Substitutions in an antibody Fv against a Knr4/Smi1-like protein

The target is a Knr4/Smi1-like domain-containing protein from Actinomycetes.

Target sequence: MLAVSWRDVVLAVLPSATLAGGASAQAVAAAGERLGAALPEDLAELLRDTGGVRGRDGVAVVWPVERIVRDNLELRADAPSGALLFFGGGDTELVGCVPTDPSCGIVAWQRRTGERRTVATDLADYVTRALAGQNRG

Starting Fv, numbered sequentially along each chain: VH: QVQLVQSGAEVKKPGASVKVSCKGSGYTFTLYFMHWVRQAPGQRLEWIGEIDPANGDTKYNQKFKGRVTLTVDISASTAYMELSSLRSEDTAVYYCARLGYQGPLGIWGQGTLVTVSS VL: DVVMTQSPLSLPVTPGEPASISCRSSQSLVNSNGNNMLNWYLQKPGQSPQLLIYGASNRASGVPDRFSGSGSGTDFTLKISRVEAEDVGVYYCMQNLHDPYTFGQGTKVEIK

In silico complex, binder last:
Amino acid sequence: MLAVSWRDVVLAVLPSATLAGGASAQAVAAAGERLGAALPEDLAELLRDTGGVRGRDGVAVVWPVERIVRDNLELRADAPSGALLFFGGGDTELVGCVPTDPSCGIVAWQRRTGERRTVATDLADYVTRALAGQNRG
Amino acid sequence: QVQLVQSGAEVKKPGASVKVSCKGSGYTFTLYFMHWVRQAPGQRLEWIGEIDPANGDTKYNQKFKGRVTLTVDISASTAYMELSSLRSEDTAVYYCARLGYQGPLGIWGQGTLVTVSS
Amino acid sequence: DVVMTQSPLSLPVTPGEPASISCRSSQSLVNSNGNNMLNWYLQKPGQSPQLLIYGASNRASGVPDRFSGSGSGTDFTLKISRVEAEDVGVYYCMQNLHDPYTFGQGTKVEIK
Repeated sequence: MLAVSWRDVVLAVLPSATLAGGASAQAVAAAGERLGAALPEDLAELLRDTGGVRGRDGVAVVWPVERIVRDNLELRADAPSGALLFFGGGDTELVGCVPTDPSCGIVAWQRRTGERRTVATDLADYVTRALAGQNRG
Repeated sequence: QVQLVQSGAEVKKPGASVKVSCKGSGYTFTLYFMHWVRQAPGQRLEWIGEIDPANGDTKYNQKFKGRVTLTVDISASTAYMELSSLRSEDTAVYYCARLGYQGPLGIWGQGTLVTVSS
Repeated sequence: DVVMTQSPLSLPVTPGEPASISCRSSQSLVNSNGNNMLNWYLQKPGQSPQLLIYGASNRASGVPDRFSGSGSGTDFTLKISRVEAEDVGVYYCMQNLHDPYTFGQGTKVEIK
């Protein structure tokens, strides 16, 4: 159990963030089954607590569980199984992790160039950074 | 299996236009940029441009700007390259290539020979 | 345009021996994230190009480990530790940092 909930973390960084209703434990488990592996525990907890996180003006930070399943199944049509699990991002970059190697942290994948770069050490760091970047204005 | 299948060879006269198609299958067409590259006989590969199928945004090699148009038909999962005002030096094999999961231009079509002769 | 210069342009090799191909760019290929946007392709006779190495040193999926890439900035090298008959063809370096993307002249590798 986290010392504070994901909802508390999100709203402390960006009070205007939009949170979906929490996903059921069954929906999160079903997502793992459809994707061929359980979701990383921190992501699973976030989805159960918030159902997904949108920042200012609906900018996606973490997708709802049903989008995570849909978009990853589409992306895996031509990718090695289990390389990246995407859970966020927008038009220019997708954001995810390597579930089989947590030491890779949170990775951005640039749609245009194919470049990968580490953008955060873990999900909490990513969510905090992403929301803090929207805290201006 | 991811595949890019191009239209067949073309013979054209100078001043004409050619439109080469590239059909993608085995993947979500809108997630990956499509690039076009050509190779004249005995010459190096030459990048023509790119298109983002999700929104139709393009970028062209300045050498071809004004003569080349890249488009997509999302419902057909097909990209097109049209080259106008053809010259004999446009004789080349034209390739479509997709951004790979693990690097640029990782998946290529089979090529389309365009011959421009009078 | 960024000029990509390969050396040698022709490389006759004996099977089992190492081979080395140089690529030099007229501008730095290091992007704002510190990555080298330099890639290597092999075009076997009668075939489309195939990606071997991306980001200067990363092997593409399915590429044998006898291929390795190195270098940074403007100077890059592709090495084949032990050339096999199937390695014949033309090798190209390509940069994808600066518009337009540009390729080297090619290095034709053939068996002696």

All structures and outcomes here are computed predictions, and none comes from an experiment.

Round 1. Heavy-chain D52->I replaces a CDR-H2 aspartate that forms a salt bridge with target R111. The variant is expected to be a much weaker binder than the starting design, which remains the incumbent. It has no reliable placement on the target, probably because isoleucine cannot pair with the arginine's charge.

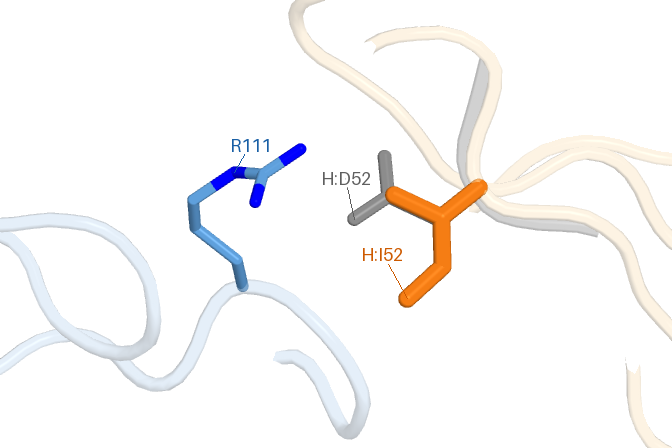
Heavy-chain D52->I near target R111, with the variant overlaid on the earlier pose, the old side chain gray, the new one orange and target residues blue. Only one of the repeated predictions is pictured each time, with dashes for its possible hydrogen bonds; the text counts only contacts that most of the models share.

Round 2. Heavy-chain F33->R changes a CDR-H1 ring that rests against target R111 and R112. A weaker binder is expected, so the incumbent stays. The modelled complex becomes uncertain, and repulsion between the new arginine and the target's pair is a plausible cause.

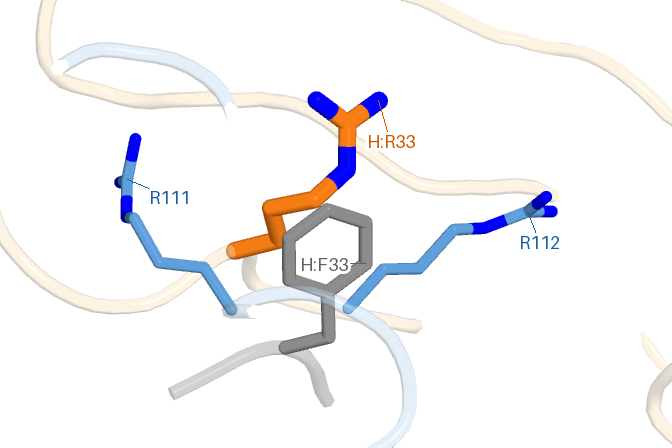
Heavy-chain F33->R beside target R111 and R112.

Round 3. Heavy-chain Y27->F in CDR-H1 accompanies light-chain N96->D in CDR-L3. The tyrosine has no lasting target contact, and the asparagine only grazes target T113. The pair is expected to give a weaker binder and is dropped. Heavy-chain F27 meets target D78, while light-chain D96 still grazes T113. These contacts do not explain the decline.

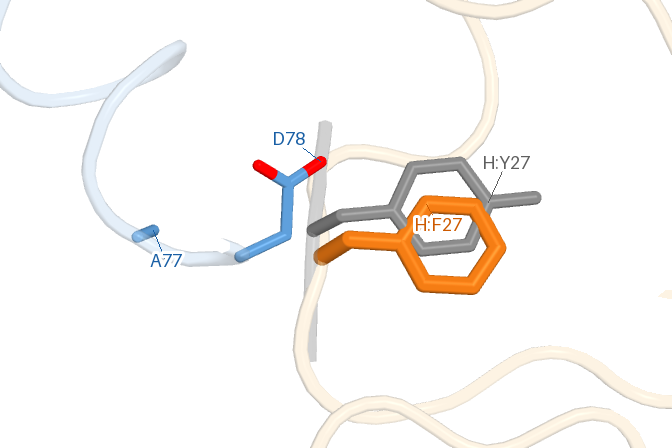
Heavy-chain Y27->F with target A77 and D78.

Round 4. Heavy-chain F33->Y and Y101->R are combined with light-chain M37->L. The phenylalanine contacts target R111 and R112, the CDR-H3 tyrosine touches target A79 and hydrogen-bonds to the L84 backbone, and the CDR-L1 methionine lies against target T113. The incumbent holds, as this variant is expected to be a weaker binder. Heavy-chain Y33 keeps both arginine contacts, heavy-chain R101 moves to target D78, and light-chain L37 moves to target E115. Heavy-chain L99 loses target R112. The missing backbone bond may matter, but no substitution is isolated.

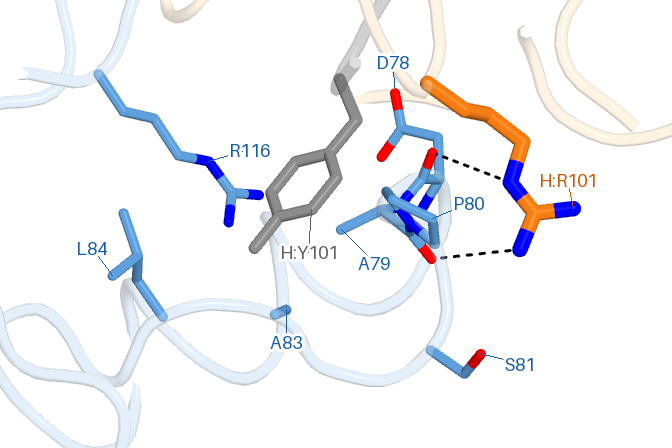
Heavy-chain Y101->R among target residues including D78, A79 and L84.

Round 5. The substitutions are heavy-chain L31->D and L99->I, with light-chain N31->D. Heavy-chain L31 touches target L75 and makes a backbone hydrogen bond to R111. Heavy-chain L99, in CDR-H3, lies along target W109 and R111 through G114, and light-chain N31 hydrogen-bonds to target E115. Expected to be a much weaker binder, the variant is discarded. Its position on the target is unresolved. New negative charges beside nonpolar L75 and acidic E115 of the target could both contribute, as could isoleucine's different branching.

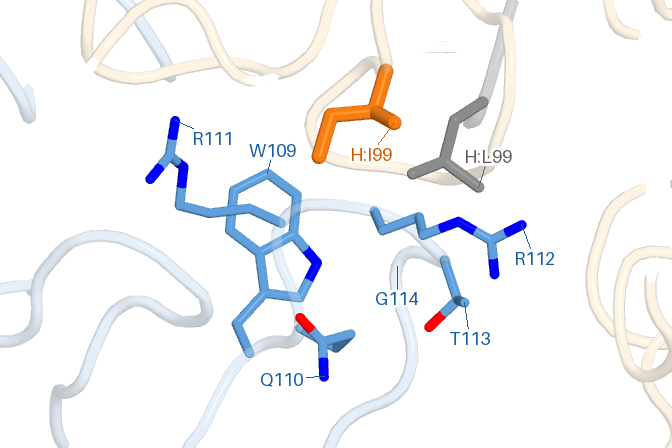
Heavy-chain L99->I alongside target W109 through G114.

Round 6. Heavy-chain T28->N alters a CDR-H1 threonine that just brushes target E74. This design is expected to be a stronger binder and becomes the incumbent. The asparagine sits against E74 and hydrogen-bonds to it, suggesting that its amide reaches this helix residue more readily in the current pose.

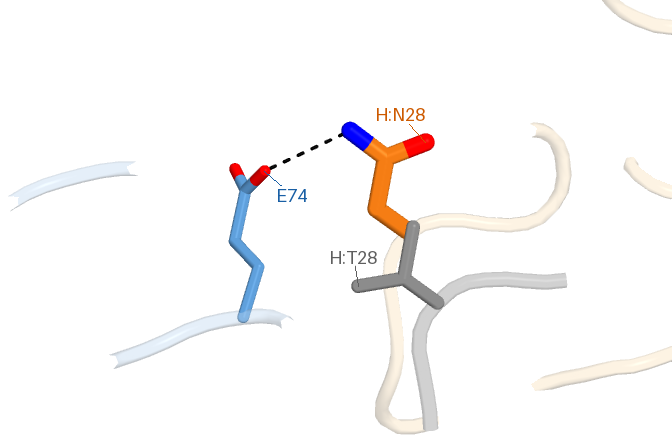
Heavy-chain T28->N next to target E74.

Round 7. Heavy-chain Y32->F comes with heavy-chain G103->P. The CDR-H1 tyrosine touches target L75 and W109 and hydrogen-bonds to the L75 backbone, while the CDR-H3 glycine has no persistent contact. The expectation is a weaker binder, and neither substitution is kept. The phenylalanine retains the packing without the hydrogen bond, and the proline finds no partner. Heavy-chain Y101 also loses target R76 and G82, and heavy-chain I107 loses target D78. The cost may lie in the missing hydroxyl, a reshaped CDR-H3, or both.

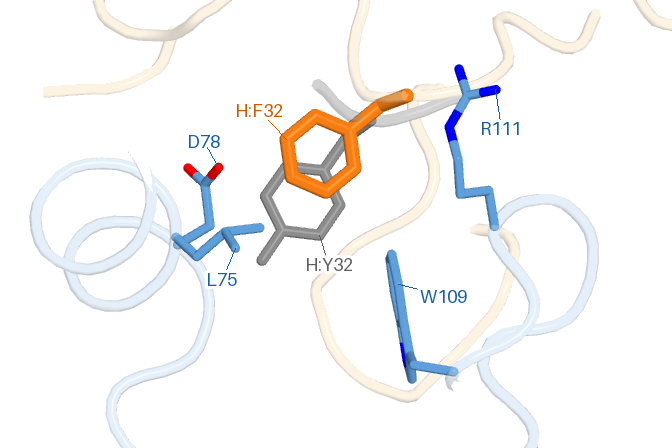
Heavy-chain Y32->F with target L75, D78, W109 and R111.

Round 8. Heavy-chain N28->T reverts the asparagine bonded to target E74, and heavy-chain G100->M enlarges a CDR-H3 glycine that skims target D78 and W109. Together they are expected to make a stronger binder, the new incumbent. The threonine now bonds to E74 through both backbone and side chain, while the methionine only grazes D78. Heavy-chain N55 gains a hydrogen bond to target D91, though heavy-chain D52 also nears that like charge and some contacts elsewhere lapse. Only the methionine distinguishes this design from the start, so it accounts for the predicted gain over that sequence, perhaps by changing how the loops sit.

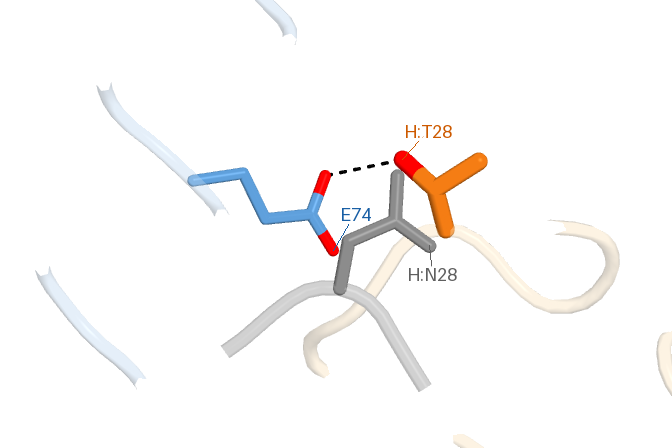
Heavy-chain N28->T next to target E74.

Round 9. Heavy-chain Q102->F replaces a CDR-H3 glutamine resting on target A79. The result is expected to be a weaker binder, leaving the incumbent in place. The ring touches both D78 and A79 of the target, so it may be that a polar side chain better suits this acidic loop.

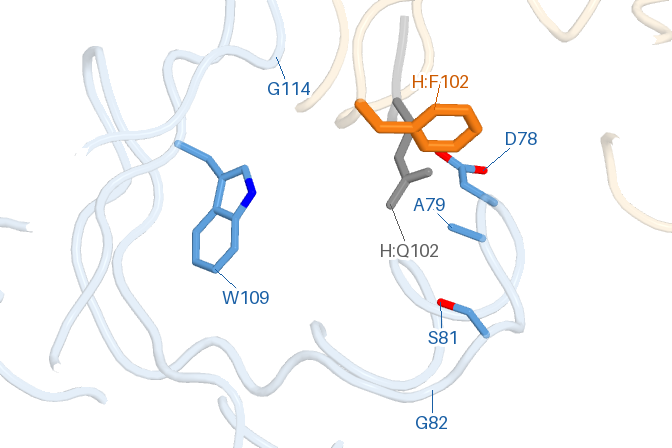
Heavy-chain Q102->F among target residues including D78, A79 and W109.

Round 10. Heavy-chain Q102->F is paired with heavy-chain G103->P. The glutamine contacts target A79, and the glycine has no regular partner. A much weaker binder is expected, and the pair is set aside. No dependable pose emerges. Comparison with round 9 suggests that proline adds a penalty in this version of the loop, possibly by restricting its backbone.

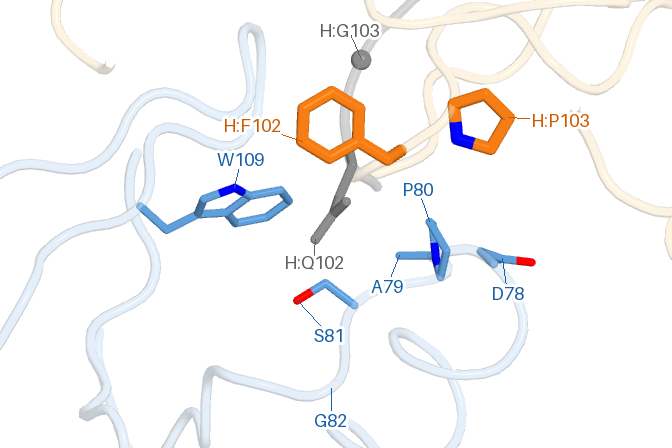
Heavy-chain Q102->F and G103->P with target D78 through G82 and W109.

Round 11. Heavy-chain Y32->F, G103->P and P104->A are made together. The tyrosine contacts target L75 and D78, while neither CDR-H3 residue consistently reaches the target. The variant is expected to be a stronger binder and takes over as incumbent. The phenylalanine lies against target E74 and L75, the new proline meets target T113 and G114, and the alanine stays free. Heavy-chain L31 gains target D71, although heavy-chain Y101 leaves target D78 and light-chain D99 loses its salt bridge to target R112. Removing the neighboring proline may let the new one settle against the target. Round 7 had a different background, however, so the alanine's effect is not isolated.

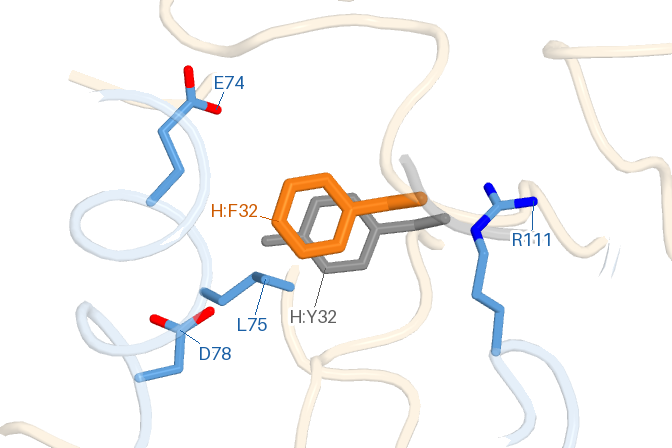
Heavy-chain Y32->F with target E74, L75, D78 and R111.

Round 12. Heavy-chain T28->Y joins light-chain N33->F and Y54->V. The threonine hydrogen-bonds to target E74, the CDR-L1 asparagine bonds to the target R116 backbone, and the framework tyrosine brushes target D78 through P80. This combination is expected to be a weaker binder and is not carried forward. Heavy-chain Y28 leans on target R70 and E74, light-chain F33 leans on target E115 and R116, and the valine makes no stable contact. Light-chain S32 also loses its backbone bond to target E115. Trading hydrogen bonds for aromatic packing probably suits these charged patches poorly.

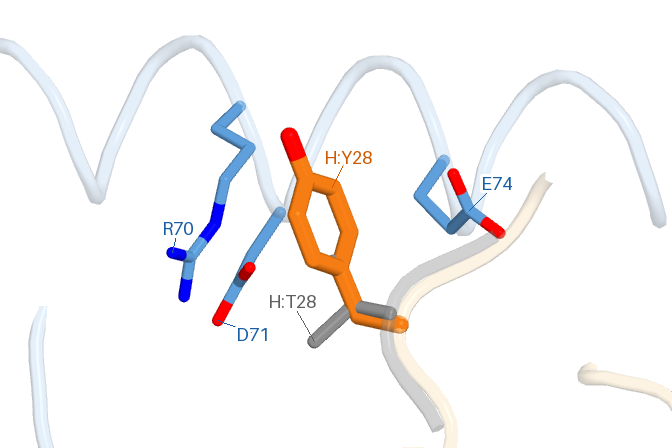
Heavy-chain T28->Y near target R70, D71 and E74.

Round 13. Heavy-chain F33->Q and P103->Q replace the ring against target R111 and R112 and the proline against target T113 and G114. The incumbent stays, since a much weaker binder is expected. Heavy-chain Q33 keeps only R112, while heavy-chain Q103 bonds to the R111 backbone and touches R112 through G114. Light-chain D99 regains its salt bridge. Lost nonpolar packing and loop rigidity may outweigh these additions, though the contacts alone do not explain so large a drop.

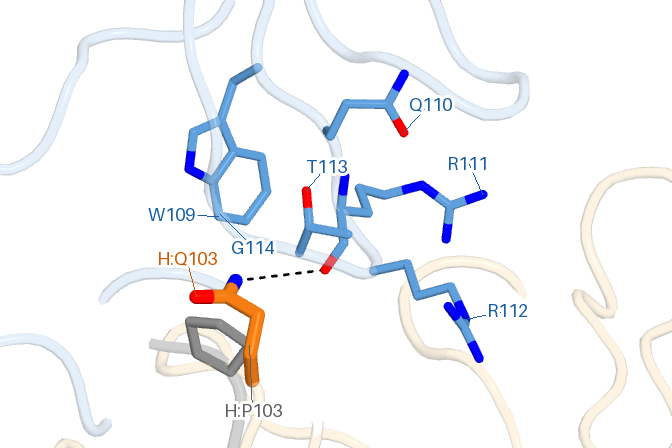
Heavy-chain P103->Q alongside target W109 through G114.

Round 14. Heavy-chain R98->N and P103->T change a CDR-H3 arginine salt-bridged to target D78 and the proline on target T113 and G114. The design is expected to be a much weaker binder and is dropped. Neither new residue holds a contact, and the pose shifts, separating heavy-chain T28 from target E74 and heavy-chain L31 from target L75 despite new packing elsewhere. The salt bridge, the proline or both likely help orient the antibody.

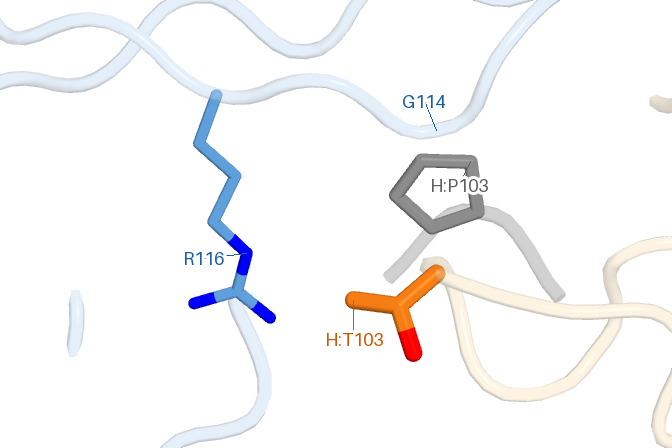
Heavy-chain P103->T near target G114 and R116, with the old binder overlaid on the new pose.

Round 15. Heavy-chain F33->I and L99->Q alter two residues touching target R112, with the phenylalanine also touching R111. A stronger binder is expected, and both substitutions enter the incumbent. The isoleucine preserves packing on both arginines, and the glutamine hydrogen-bonds to their backbones. Heavy-chain D52 also no longer sits close to target D91. Added hydrogen bonds and reduced repulsion may explain the gain, which cannot be assigned to either substitution alone.

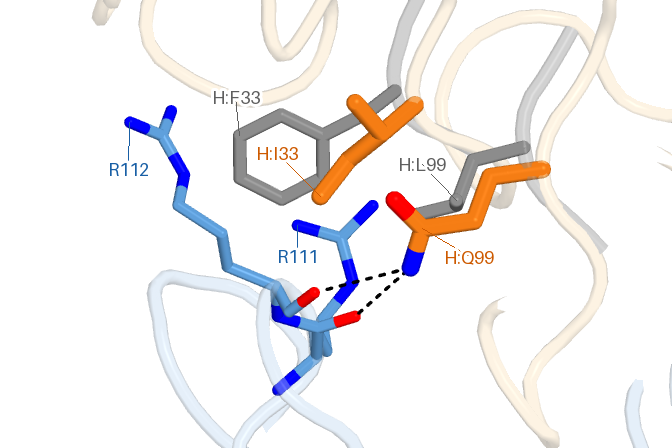
Heavy-chain F33->I and L99->Q beside target R111 and R112.

The best design is that of round 15, expected to be a much stronger binder than the start and modelled with a confident interface. It carries heavy-chain Y32->F, F33->I, L99->Q, G100->M, G103->P and P104->A, with the light chain unchanged.

Final sequence: VH: QVQLVQSGAEVKKPGASVKVSCKGSGYTFTLFIMHWVRQAPGQRLEWIGEIDPANGDTKYNQKFKGRVTLTVDISASTAYMELSSLRSEDTAVYYCARQMYQPALGIWGQGTLVTVSS VL: DVVMTQSPLSLPVTPGEPASISCRSSQSLVNSNGNNMLNWYLQKPGQSPQLLIYGASNRASGVPDRFSGSGSGTDFTLKISRVEAEDVGVYYCMQNLHDPYTFGQGTKVEIK

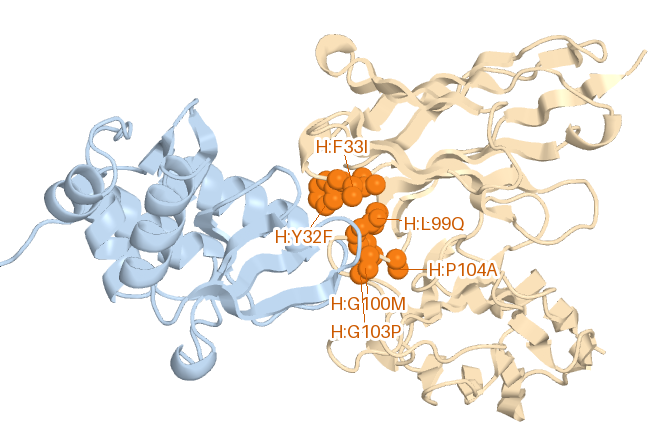
The final complex, with the target pale blue, the binder pale orange and side chains that differ from the start as orange spheres.

The predictions favor a binder that surrounds target R111 and R112 with acidic side chains at heavy-chain 50 and 52, a nonpolar one at heavy-chain 33, and an amide at heavy-chain 99 to bond with the target backbone. Along the target helix bearing E74 and L75, they favor a small hydrogen-bonding residue at heavy-chain 28 and hydrophobic residues at heavy-chain 31 and 32.

In the favored CDR-H3, heavy-chain R98 and M100 meet target D78, heavy-chain Y101 lies against target L75, F86 and W109, and heavy-chain 102 stays polar. Proline at heavy-chain 103 covers target T113 and G114, but appears in improved designs only with alanine following it. Small polar residues at light-chain 31 through 33 engage target E115 and R116.

The predictions disfavor removing the salt bridge to target R111, placing a positive charge at heavy-chain 33, and replacing polar contact residues with aromatic rings. Combinations that remove heavy-chain R98 or put acids beside target L75 and E115 also fare poorly. Touching more of the target does not by itself make a stronger predicted binder.